The target was L-rhamnose mutarotase from Leifsonia poae, an enzyme that interconverts the two ring forms of L-rhamnose.

Target sequence: MLLPMSADAQTRRVAFQLRVKPDRLDEYLDRHTAVWPEFLAEMEAAGVRNYSIFSRGDGVLFGYYECDDPAASQAQLTATDVDARWQAEMEEFFDRSQAGVEGFTDLVEVFNLDAQLSRARAEGFTG

The binder was a 63-residue miniprotein, two helices followed by a long C-terminal loop.

Starting binder: SDLLNVDFSNPEEVMRFFRALAAEARAARNGGDPELQRELIEIFKRFFEENGSEYFALFFRFL

Folding the sequences together gives this model.
């Protein structure tokens, strides 16, 4: 019983925007309703946690995940055959005609509730 | 090596670089060479540190 979930000081929160072809959006979303279990397991083994993708409905989507070392997680995943197969199947959906590197945009974190509460409490806030 | 002569203002060269790095990392994993795999991970990390976040989402989408 118990358990404070200890926040890892190394945990990184990663957010990004991507674009898919609007006329392929429904198929792209359908491919994500039951992602291959082997690929899910490799993402978990690589340390990826709380990965969500959110659709704006017009082909713009936003991804969010957590991990301790994004570069290490990526390197581990790119060393798997299942990742290569998944990426090859997803390539046709992406709309690369827009600004940014191939339609993907890294997003900057501007607010995290837990981080700000932790800092405030360490500095004397009692609520 | 070829991994160090990439024009990172050219998206095609960047993608070719990371496909080659991915292929080498897969070969190292499949061949049971954890030291080489670790070295390839360090090349990947150093590249992001030196070249900035503009490529971050391209390489870390996973899905």

No binding was measured for anything in these notes; structures and outcomes alike were computed.

In the starting model, binder helix 1 lay along the target's T78–A84 stretch: A22 and A25 sat on T78 and A79, R26 hydrogen-bonded to the backbone of T78, and R29 paired with the target's E42. On helix 2, I41 and F44 met A75 and Q74, while K45 formed a salt bridge with D69. The loop ran past F16, Y65 and F104 and ended with L63 in a greasy pocket that included F39, Y51 and W86.

The first variant carried S53K, L58Y, F60I and F62L, all in the loop. S53 had only grazed D106; L58 had packed on F104, F60 on P70, A71 and Q74, and F62 on a broad patch including Y65 and L77. With these edits, predicted affinity was preserved, about level with the template, which stayed. The model gave no placement reliable enough to read new contacts from, so the tie went unexplained.

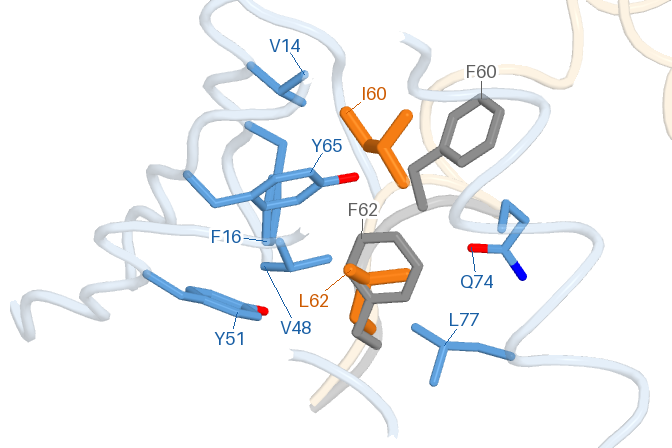
Close-up of F62L and F60I, old side chains gray, new ones orange, and target residues, including Y65, Q74 and L77, blue. Each close-up shows one of several predicted models, with close polar atoms joined by dashes; the text goes by what most predictions agree on, which may be fewer bonds.

Next came I41K and F48Y on helix 2. I41 had packed on A75; F48 had no steady target contact. Compared to the template, this variant was predicted to grip the target more firmly, and it became the new template. K41 now lay against A72 and A75, and Y48 packed on P70, A71 and Q74. Tyrosine's mix of ring and hydroxyl probably suited that partly polar patch, though the two edits could not be separated.

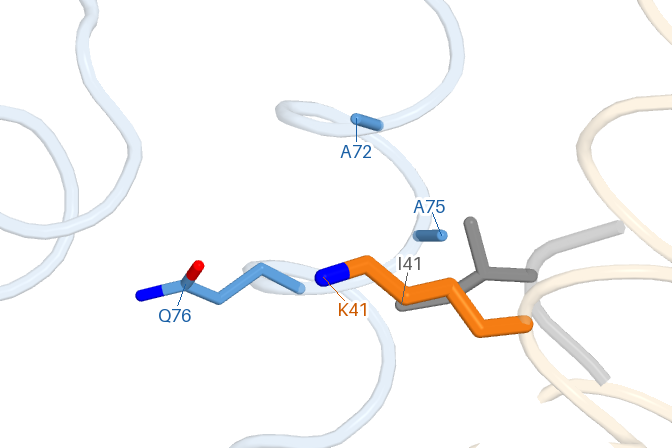
Close-up of I41K beside target residues A72, A75 and Q76.

K45Q and Y48V followed, again on helix 2. K45 had bridged to D69 and packed on A71 and A72; Y48 had its new contacts with P70, A71 and Q74. The computed binding verdict was unfavorable, and the template stayed. Q45 kept a hydrogen bond to D69 but not the charge pair, and V48 reached only A71. The smaller side chain at 48 likely gave up useful surface, but the share of each edit was unresolved.

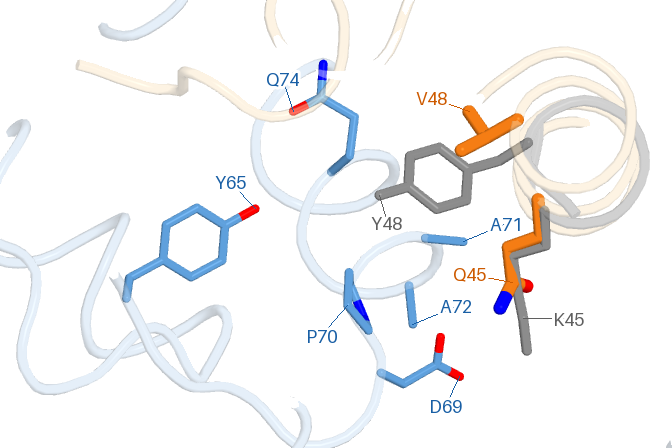
Close-up of K45Q and Y48V near target residues D69, P70, A71 and Q74.

F44I was tried alone. F44, on helix 2, had packed on A71, Q74 and A75. The edit's predicted consequence for complex formation was no real difference, so the template was kept. I44 touched only A75, while K41 picked up A79; that compensation may have helped hold the balance.

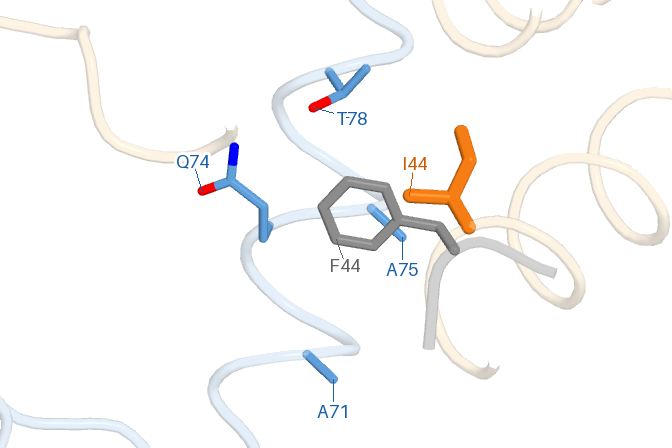
Close-up of F44I with target residues A71, Q74, A75 and T78.

F62A and L63Q then changed the end of the loop. F62 had offered the target a backbone hydrogen bond to Q87, and L63 had filled the pocket around H32, F39, Y51 and W86. Where both edits were made, predicted affinity was again roughly preserved, and the template stayed. A62 packed on F94, and Q63 on Q87 instead of the pocket. The lost greasy contact had no visible price here, perhaps because the two edits offset each other.

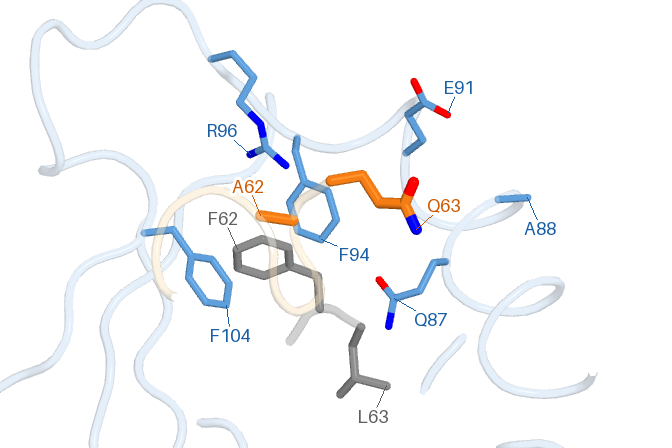
Close-up of L63Q and F62A, the old binder laid onto the new pose, with target residues Q87, F94 and F104.

The following variant combined R19Q and R26F on helix 1 with E54D and F56H in the loop. R19 had paired with E91, though close to the like-charged R96; R26 had packed on A79, T80 and A84. E54 had only skimmed D106, and F56 had no steady contact. This binder was predicted to grip the target far less firmly than the template, which was retained. Its placement was too uncertain to interpret. Losing the positive charge opposite E91 may have contributed, but four edits were entangled.

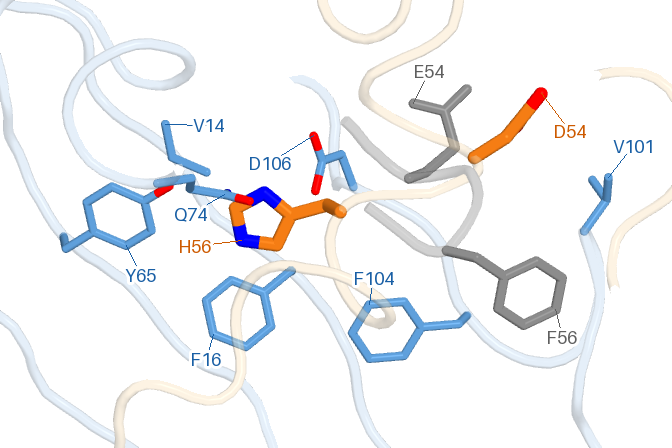
Close-up of F56H and E54D, the variant laid onto the earlier design's pose, with target residues F16, V101 and D106.

F62A was next made alone, removing a ring whose one listed contact was the backbone hydrogen bond to Q87. The predicted verdict was favorable, and A62 entered the template. The backbone bond survived, F56 and F60 now packed on F16, and E49 on A71. A small residue probably let the loop settle closer. Since this edit had only tied when joined to L63Q, glutamine at 63 looked costly.

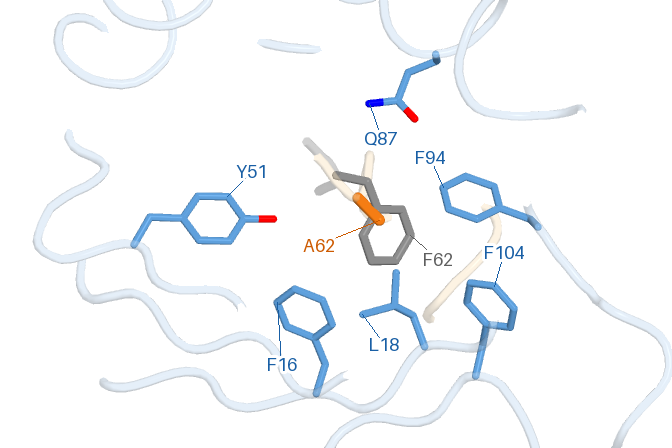
Close-up of F62A with target residues F16, Q87, F94 and F104.

R29K kept the positive charge on helix 1, where R29 had paired with the target's E42 and packed on T80. Its consequence for complex formation was predicted to be a loss, and the template stayed. K29 packed on A79 without the salt bridge; the shorter reach of its charged group may explain that.

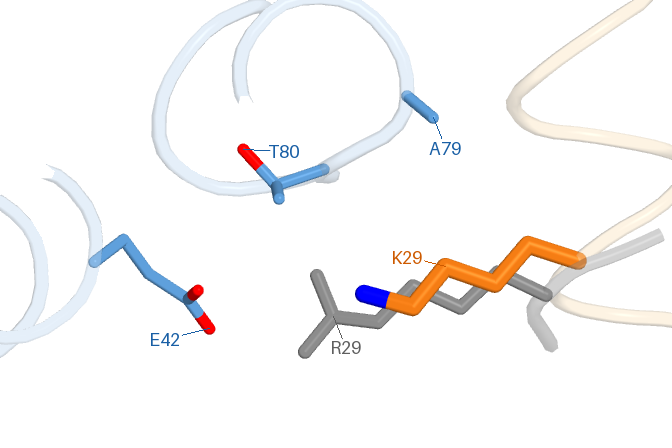
Close-up of R29K with target residues E42, A79 and T80.

A57P and F59E were introduced together in the loop. A57 had packed on F104, and F59 had only brushed Q74. With both in place, predicted affinity slipped, so neither was kept. E59 formed a salt bridge with R96, a sensible pairing of opposite charges, but P57 made only faint contact with F104 and D106, and F56 lost F16 and D106. Proline's rigidity may have disturbed the loop.

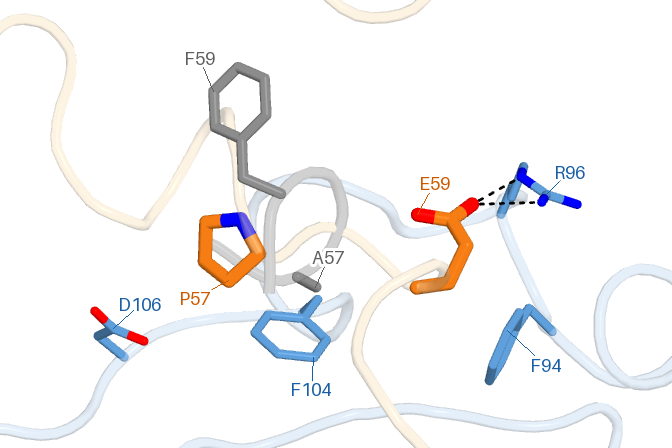
Close-up of F59E and A57P, the old binder laid onto the new pose, with target residues R96, F104 and D106.

A57P returned with L63R. A57 still packed on F104, and L63 still filled its pocket, with backbone hydrogen bonds to Y28, H32 and Y51. This pair was predicted to grip the target less firmly than the template, which stood. The pose shifted: R63 bridged to D83 but packed only on Y51. The new charge pair apparently did not repay the lost greasy contact, though proline clouded the comparison.

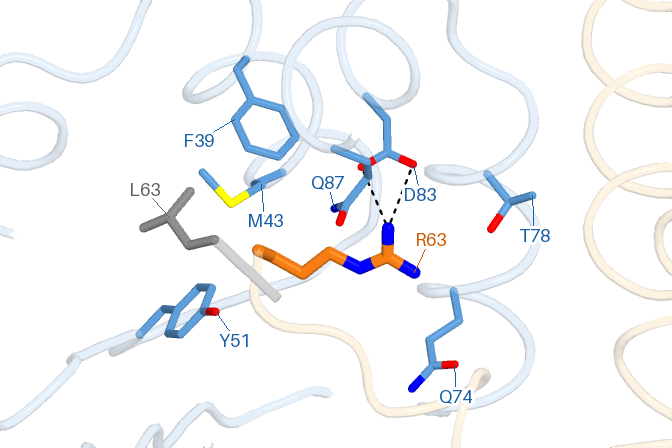
Close-up of L63R with target residues F39, Y51, D83 and Q87.

L63K tested a positive charge at that position by itself, against the same pocket-filling leucine. The predicted verdict was unfavorable, and L63 was retained. K63 also bridged to D83, and kept packing on F39, M43 and Y51, but lost H32, V35, I53 and W86 as packing partners. Swapping a greasy side chain for a charged one probably cost more than the salt bridge returned.

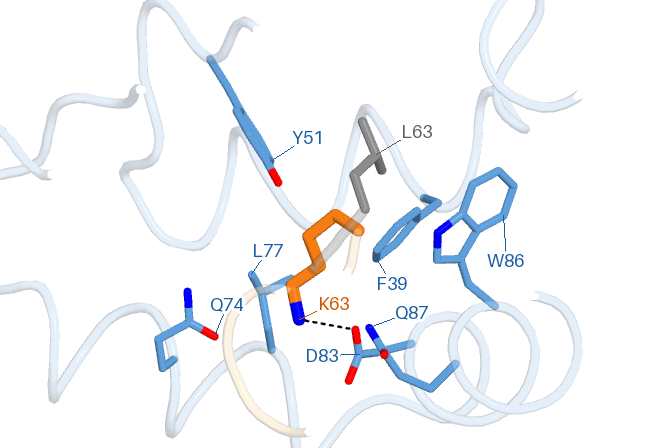
Close-up of L63K with target residues F39, Y51, D83 and W86.

Y48F and L63W came next. Y48 had packed on A71 and Q74, and L63 in its usual pocket. For complex formation, the predicted consequence was a loss, and both edits were dropped. F48 held the same contacts without the hydroxyl; W63 packed on F39, Y51, Y65 and L77 but no longer on H32 or W86. Tryptophan was perhaps too large for leucine's place, though the pair was never split.

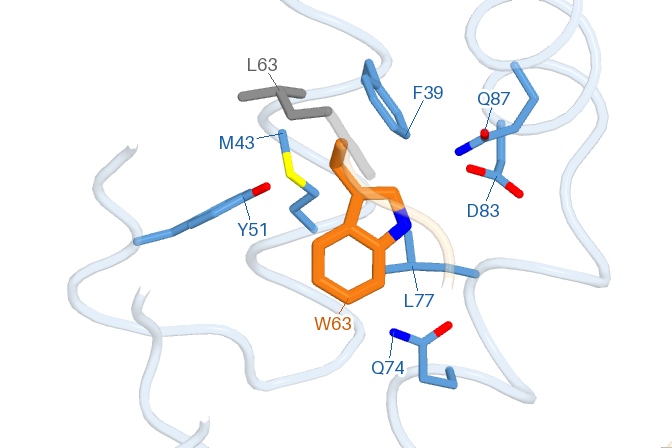
Close-up of L63W with target residues F39, Y51, L77 and Q87.

K41I restored the starting residue on helix 2, where K41 had only lightly touched A75 and Q76. With that edit, predicted affinity fell sharply, and K41 stayed. I41 actually packed more fully, on A75 and A79, while F44 lost Q74. The contacts did not account for so large a drop.

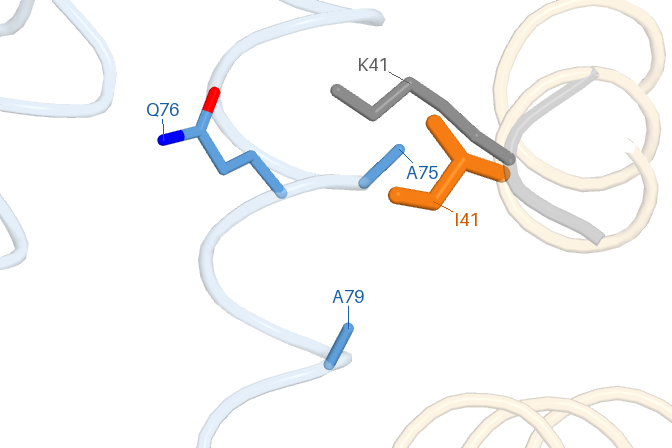
Close-up of K41I with target residues A75, Q76 and A79.

F18Y and A25M altered helix 1. F18 had barely met T78, and A25 had packed on A79. Together they were predicted to yield a firmer grip than the template's, and both were carried forward. Y18 packed on T78, and M25 covered A75 as well as A79. The longer methionine likely added greasy contact, but the edits were not isolated.

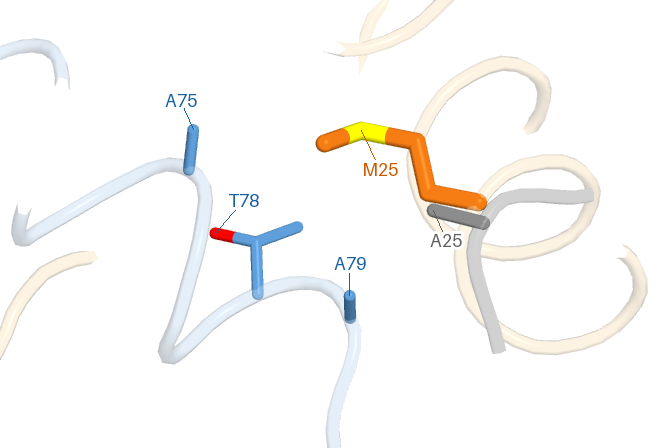
Close-up of A25M with target residues A75, T78 and A79.

N30D changed one residue near the end of helix 1, where N30 had hydrogen-bonded to D81. The predicted verdict was unfavorable, and asparagine was kept. D30 placed a negative charge near D81's own, so repulsion was the likely reason.

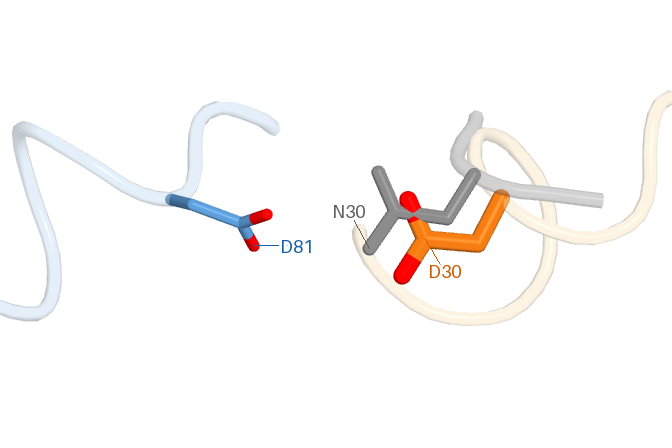
Close-up of N30D with target residue D81.

R29K, N51M, F59E and L63R were then combined. R29 had bridged to the target's E42 and packed on A79; N51 and F59 had no steady contact; L63 had packed on H32, F39, M43, Y51 and I53. The predicted consequence for complex formation was a gain, and all four edits entered the template. The pose shifted. K29 kept A79, M51 still touched nothing, E59 bridged to R96, and R63 bridged to D83, hydrogen-bonded to Q74 and packed on F39, L77 and W86. The added opposite-charge pairs may have helped, but no single edit could be credited.

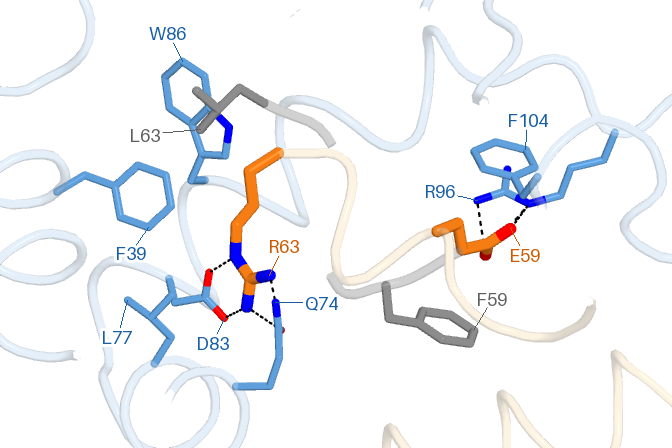
Close-up of L63R and F59E with target residues Q74, D83, W86, R96 and F104.

That variant was the overall best, predicted to bind far better than the starting design, with a confidently modelled interface.

Final binder: SDLLNVDFSNPEEVMRFYRALAAEMRAAKNGGDPELQRELKEIFKRFYEEMGSEYFALEFRAR

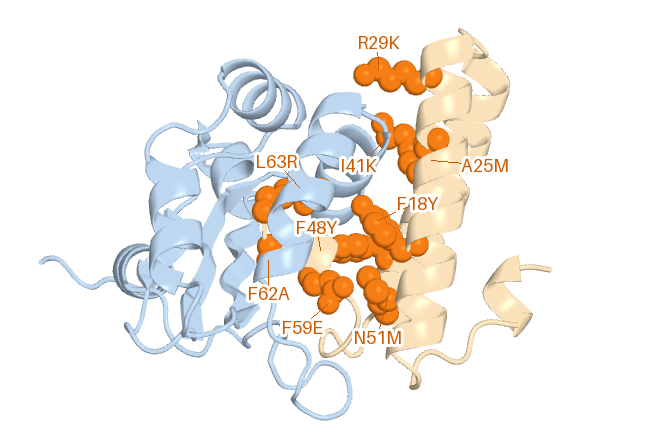
The whole final complex, target pale blue and binder pale orange, with side chains that differ from the start shown as orange spheres.

For this target, the predictions favor a helix 1 that lies on A75, T78 and A79, with tyrosine at 18 and methionine at 25, though those two were judged only as a pair. Asparagine at 30 suits D81; an acid there is best avoided. Arginine at 19 faces E91 in the final model, and its replacement was seen only within a heavily losing group.

On helix 2, lysine is favored over isoleucine at 41, for reasons the contacts leave open. Tyrosine at 48 suits P70, A71 and Q74; valine and phenylalanine fared worse there, each alongside another edit. Position 44 tolerated isoleucine.

In the loop, alanine at 62 is favored over phenylalanine. Glutamate at 59 can pair with R96, and arginine at 63 with D83, but both gained only within the final combination. Lysine at 29 also lost alone before gaining there. With the earlier surroundings, leucine at 63 outdid lysine, so a salt bridge alone is no promise of tighter predicted binding. Proline at 57 appeared in two losing pairs and is a tentative thing to avoid.